Recognition of FliW by an antibody Fv

The antibody covered a surface of strands and loops on FliW, a flagellar assembly factor from Carboxydothermus hydrogenoformans. Arginines lay there among nonpolar side chains and accessible backbone groups. All structures and effects on binding were computed, and none was tested by experiment.

The target sequence was: MFILRLFSPAFGEIEADESQIFSFPEGLPGFSHLKKFLLIRHRDNSPFFFLIAIDEPEIYFILIEPSRLLADYHVELSCEQQGLLHLSEETPVLSLNIVRIPPEAKEMIINLKAPVVFNLQEKIARQIILDADYPVRYPIPLSKVKEKADAGTK

The starting design was: VH: QVQLVQPGAEVKKPGTSVKLSCKASGGTFSDYAIHWVRQAPGQGLEWIGEIIPNYGNANYAQKFQGRATLTVDKSTSTAYMELSSLRSEDTAVYYCAREDMHWGFREKDGMDVWGQGTLLTVSS VL: DIVMTQSPDSLAMSLGERVTLNCKASQSVDKWLSWYQQKPGQSPKLLIYRASYRATGVPDRFSGSGSATDFTLTISSVQAEDVADYHCQQYYKDPWTFGQGTKLEIK

In silico complex, binder last:
Amino acid sequence: MFILRLFSPAFGEIEADESQIFSFPEGLPGFSHLKKFLLIRHRDNSPFFFLIAIDEPEIYFILIEPSRLLADYHVELSCEQQGLLHLSEETPVLSLNIVRIPPEAKEMIINLKAPVVFNLQEKIARQIILDADYPVRYPIPLSKVKEKADAGTK
Amino acid sequence: QVQLVQPGAEVKKPGTSVKLSCKASGGTFSDYAIHWVRQAPGQGLEWIGEIIPNYGNANYAQKFQGRATLTVDKSTSTAYMELSSLRSEDTAVYYCAREDMHWGFREKDGMDVWGQGTLLTVSS
Amino acid sequence: DIVMTQSPDSLAMSLGERVTLNCKASQSVDKWLSWYQQKPGQSPKLLIYRASYRATGVPDRFSGSGSATDFTLTISSVQAEDVADYHCQQYYKDPWTFGQGTKLEIK
């Protein structure tokens, strides 16, 4: 078991094991040089996650799992996209969306067009641009998150 | 620093089309949204639309849907806006502007770099 | 479309005076509001984003406040170079919309 230690200005000292580390072969848009990220769930049962760049831990993203909030949102990957992520029907997958939440905001903006998809077995991930015509800037009240998740947001 | 370079002026007749350019100098468009905003003489600012090259999205204000087409040539770092079926009320200065799409905590918002604008005159 | 209404339409101020410009949205835009300065004959320049954050290089005499539907831009001590049109703009919902602008002049 490998334990990673790193310091983030936003999170302080972080200890994580290697199962939380994901390789991003193409990075993220605007951060193509950042190839490895630490994925942390905000709390048990929270729909929020943090994605922290290991080589530059001042850079991080807030992600949300949209499943119970957006019943009609479907992440359908092309055969090519599935191949890039090494996916088969048995592969455990996590799909999360990048959000913007201003301080003291009552609403967040979700990028529904480009989810981040994680292969949980091989520990690789990519931001995937969906063929479906989803918005890049989808506003949603944080109160809706609290109603659906039986938990607050942070 | 990056600059968005636009031609100074264009003159067109009603019923024709125009294709306006916006070239990034000292930078690229690859991680940005490119917005087009116009300003008729003595009037306020009007958003036309945006293109997000990395996501393949182009979004238009409903008023311009079907008339405006936004494209980007990544190899030349040049954004284009084509406006068809021109009318005299399309006479305006047309700006391009760049928005940072690096959505991380504490990233900057807003259209932080603007072109100098192209004056489009549509007259018979 | 979300309508942004600015007030006043214009004003003239003496150097060193405090200026308050108002912007009202027809529906909530939360904190997703920017202010732009446009000097005569120039393109707009970003002043404020997220209602209250100054853009890089903007003097600290400029400040923004507000949320939901009511926003203000304050200039604590007006300088001669502040003669410009000021536009608020919501970026909460497509299409993005601007206020009609407020013209600031020096007496």

Residues were numbered sequentially along each chain, with the antibody's labeled heavy or light. At the start, heavy E50 and E99 formed salt bridges with target R137, and heavy D109 paired with target R100. Heavy W103 lay against both arginines and target I98, I109 and N111.

The first variant combined heavy R106K in CDR-H3 with light D94Y in CDR-L3. Neither original residue touched the target consistently. The predicted effect was a far tighter hold, and both replacements were kept. Light Y94 hydrogen-bonded to target R137, while heavy K106 still lacked a lasting partner. Heavy N57 also gained a hydrogen bond to the backbone of target Y134. Tyrosine's longer reach offered a plausible explanation, although neither replacement was tested alone.

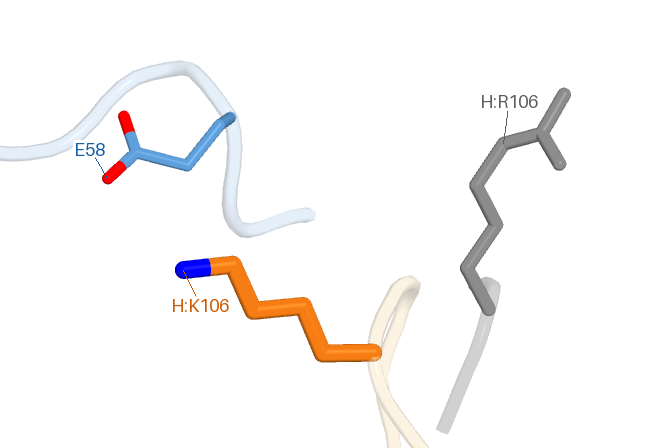
Heavy R106K near target E58, with the old side chain gray, the new one orange and the target blue. In every panel, a dashed line is a polar contact in that particular model; only those that persist from model to model count as bonds in the text.

Heavy F105Y added a hydroxyl to a CDR-H3 residue that rested against target E58 and Y60. In silico, affinity was on par with the best design so far, and phenylalanine stayed. Tyrosine preserved the main-chain hydrogen bond to target Y60 but shifted its packing from Y60 to I59, apparently an even exchange.

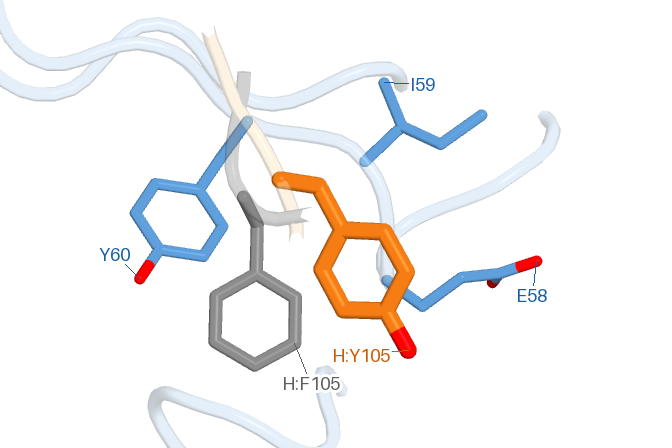
Heavy F105Y with target E58, I59 and Y60.

Heavy E50Y replaced the CDR-H2 partner of target R137, while heavy K106R restored arginine at a position without persistent contacts. Set against the best design so far, this variant was predicted to be a far weaker binder and was dropped. Its placement on the target was too uncertain to assign contacts. Loss of the salt bridge seemed the likelier cause, since the starting interface had accommodated heavy R106, but the effects were not separated.

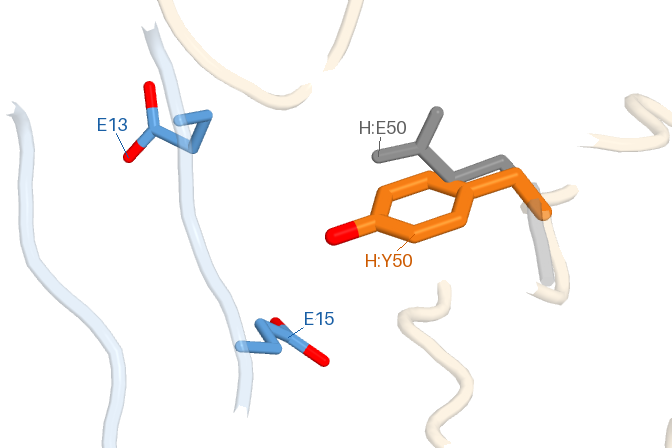
Heavy E50Y with target E13 and E15, the old binder superimposed on the new pose.

Light D30Y altered a CDR-L1 aspartate that touched target A105 and K106 and hydrogen-bonded to the backbone of target K106 and E107. The modeled complex suggested looser binding than in the best design so far, so aspartate remained. Tyrosine lay against target K106 and E107 without either bond. Light Y92 also lost its hydrogen bond to target E107, although light W32 gained one. Aromatic packing was probably a poor substitute for a carboxylate fitted to the loop's backbone.

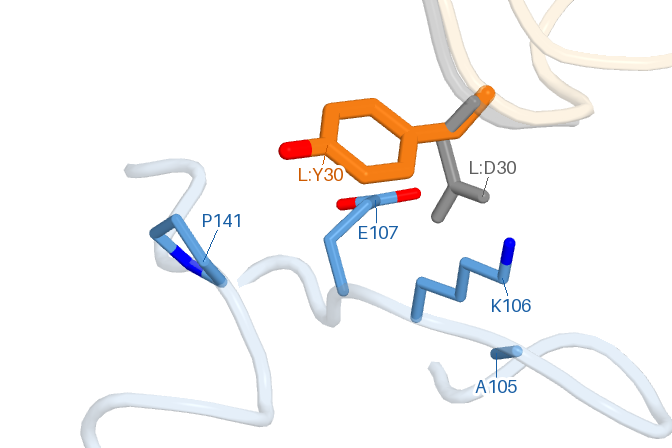
Light D30Y with target A105, K106, E107 and P141.

Heavy F105S removed the ring that lay against target E58 and Y60. With serine installed, the binder was expected to be slightly superior, and it became the best design so far. Serine kept the main-chain bond and packing with target Y60 and added hydrogen bonds to the backbone of target E58 and Y60. Its short side chain presumably placed a hydroxyl where tyrosine could not.

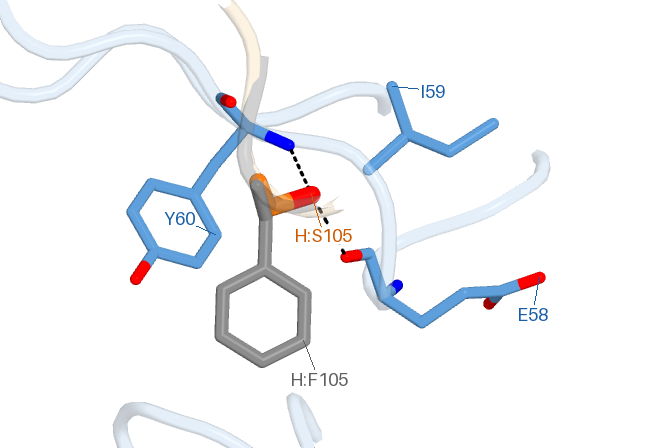
Heavy F105S with target E58, I59 and Y60.

Light W32Y changed a CDR-L1 ring in contact with target R100, P102 and I109. The computed effect was a tighter hold than that of the best design so far, and the replacement was carried forward. Tyrosine gave up target R100, retained the other packing and hydrogen-bonded to the backbone of target E107, while heavy W103 gained contact with target I110. The phenol seemed suited to a site where nonpolar surface adjoined free backbone.

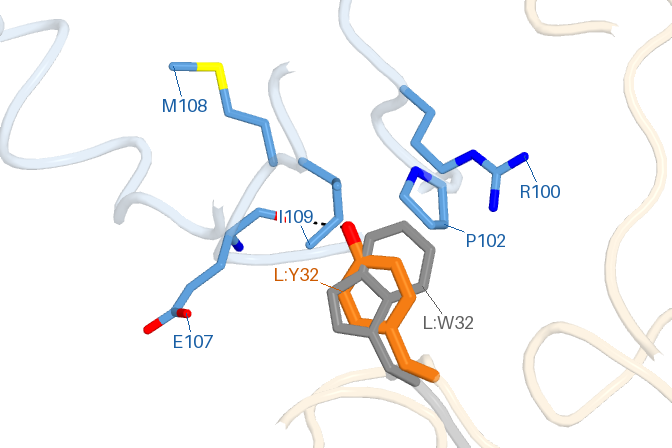
Light W32Y with target R100, P102, E107, M108 and I109.

Heavy N54L replaced a CDR-H2 asparagine that only grazed target I129. Computed affinity was level with the best design so far, and the variant was set aside. Leucine packed against target P29 and I129, but contacts shifted elsewhere, including the loss of that between heavy W103 and target I110, and no net benefit emerged.

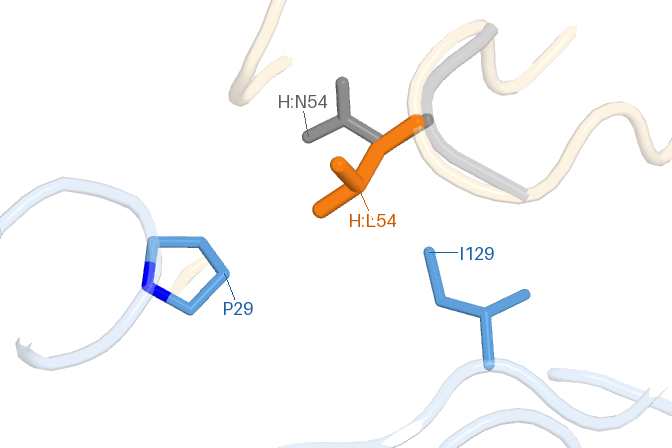
Heavy N54L with target P29 and I129.

Heavy N54F put an aromatic ring in place of the same marginal contact with target I129. Set against the best design so far, it was predicted to be an equivalent binder and was not kept. Phenylalanine reached target P29 as heavy D31 lost touch with it, perhaps merely trading one contact for another.

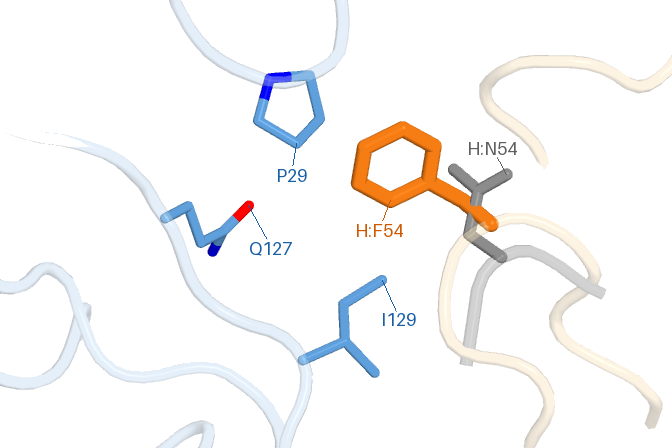
Heavy N54F with target P29, Q127 and I129.

Heavy N57V changed a CDR-H2 residue that touched target K113 and V136 and hydrogen-bonded to the backbone of target Y134. The model suggested essentially unchanged binding, so the best design so far stood. Valine kept the packing without the hydrogen bond, which implied that the bond was dispensable or offset, possibly by a new salt bridge between light K31 and target E104.

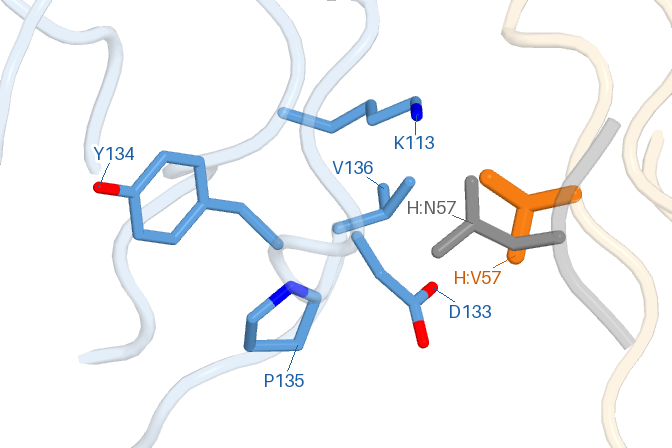
Heavy N57V with target K113 and D133 through V136.

Heavy N54I introduced a beta-branched side chain where asparagine brushed target I129. With it installed, the binder was expected to be slightly superior to the best design so far, and isoleucine was retained. It packed against target P29, a reasonable nonpolar match. Leucine and phenylalanine had reached that proline too, however, so the contacts did not explain the preference.

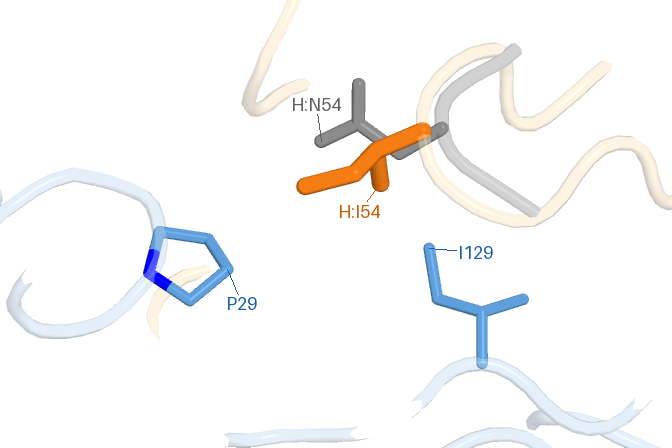
Heavy N54I with target P29 and I129.

Heavy N57D was paired with light R50M. The asparagine still engaged target K113, Y134 and V136, while the CDR-L2 arginine touched target P102 and sat near the like charge of target R100. The predicted hold was neither tighter nor looser than in the best design so far, and neither replacement was adopted. Methionine kept target P102 and removed the charge conflict, but aspartate retained only target V136. A gain and a loss may have canceled.

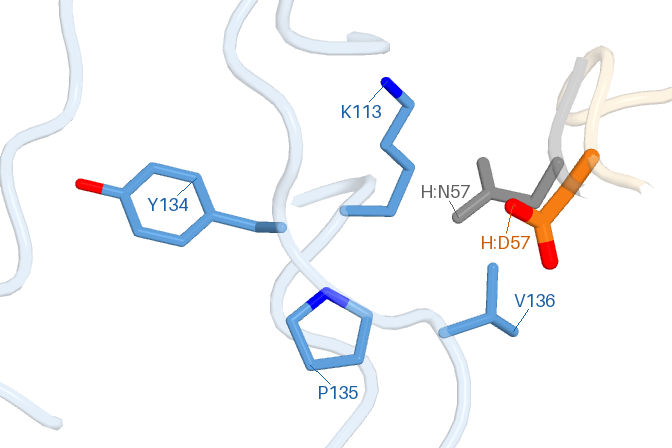
Heavy N57D with target K113, Y134, P135 and V136.

Heavy N57T and light R50D replaced the same residues, starting from the same contacts. In silico, affinity improved slightly over the best design so far, and both were kept. Threonine packed against target K113 and V136 without the backbone bond. Light D50 still touched target P102 and formed a salt bridge with target R100. Turning repulsion into attraction plausibly helped, though the result belonged to the pair.

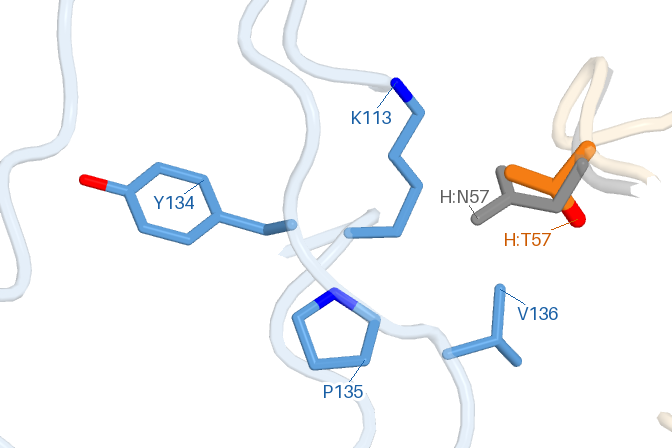
Heavy N57T with target K113, Y134, P135 and V136.

Light K31V replaced a CDR-L1 lysine resting on target A105. Compared with the best design so far, the variant was a predicted equal, and lysine stayed. Valine touched target P102 as well as A105, but heavy D31 lost its backbone bond to target G30 and its contact with target P29, which may have offset the added packing.

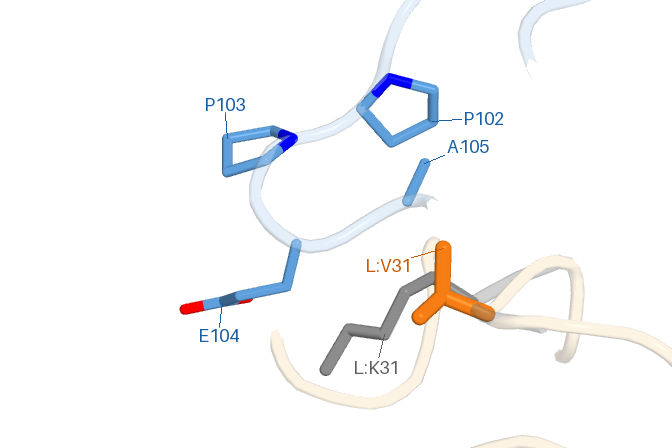
Light K31V with target P102 through A105.

Heavy H102I and heavy K108W came together in CDR-H3, where the histidine touched target F31 and the lysine had no regular partner. The modeled complex suggested binding much like that of the best design so far, and the pair was left out. Isoleucine met target G30 and F31, and tryptophan lay against target R100, while heavy T57 lost target V136. The broader packing brought no evident advantage, for reasons the contacts left unclear.

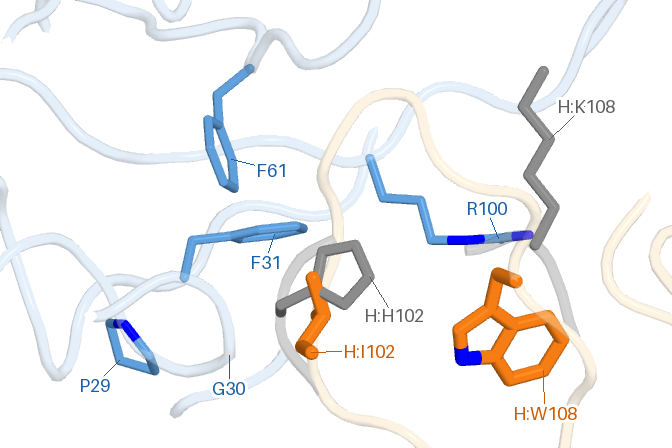
Heavy H102I and K108W with target P29, G30, F31, F61 and R100.

Heavy D31H in CDR-H1 accompanied light Y53Q in CDR-L2. The aspartate touched target P29 and G30 and bonded to the latter's backbone, while the tyrosine rested on target P103. With both installed, the binder was expected to be slightly superior to the best design so far, and both were retained. Histidine kept the packing but lost the bond, and glutamine scarcely reached target P103. These local losses did not explain the gain, although new contacts of heavy W103 with target I110 and light Y92 with target P139 may have contributed.

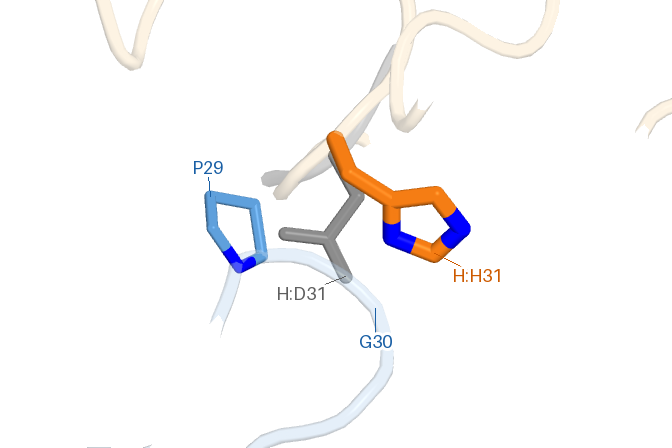
Heavy D31H with target P29 and G30.

That variant was the best overall, with a confidently modeled interface and far stronger predicted binding than the start. It carried heavy D31H, N54I, N57T, F105S and R106K, and light W32Y, R50D, Y53Q and D94Y.

Its sequence was: VH: QVQLVQPGAEVKKPGTSVKLSCKASGGTFSHYAIHWVRQAPGQGLEWIGEIIPIYGTANYAQKFQGRATLTVDKSTSTAYMELSSLRSEDTAVYYCAREDMHWGSKEKDGMDVWGQGTLLTVSS VL: DIVMTQSPDSLAMSLGERVTLNCKASQSVDKYLSWYQQKPGQSPKLLIYDASQRATGVPDRFSGSGSATDFTLTISSVQAEDVADYHCQQYYKYPWTFGQGTKLEIK

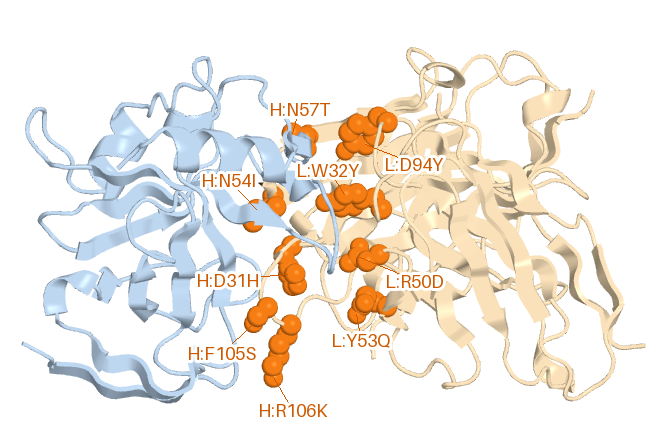
The final complex, with the target pale blue, the binder pale orange and side chains that differ from the start as orange spheres.

The predictions favored a binder organized around two target arginines. Target R137 was met by acidic heavy E50 and E99 and aromatic light Y94 and W96, and target R100 by acidic heavy D109 and light D50. The large ring of heavy W103 contacted both arginines and the neighboring nonpolar surface. Accessible target backbone was best served by hydrogen-bonding side chains of suitable length: aspartate at light 30, tyrosine at light 32 and serine at heavy 105. Isoleucine had a slight edge at heavy 54, and heavy 57 tolerated small branched residues. The predictions argued against tyrosine in place of light D30 and probably heavy E50, and gave little reward for extra hydrophobic contact alone.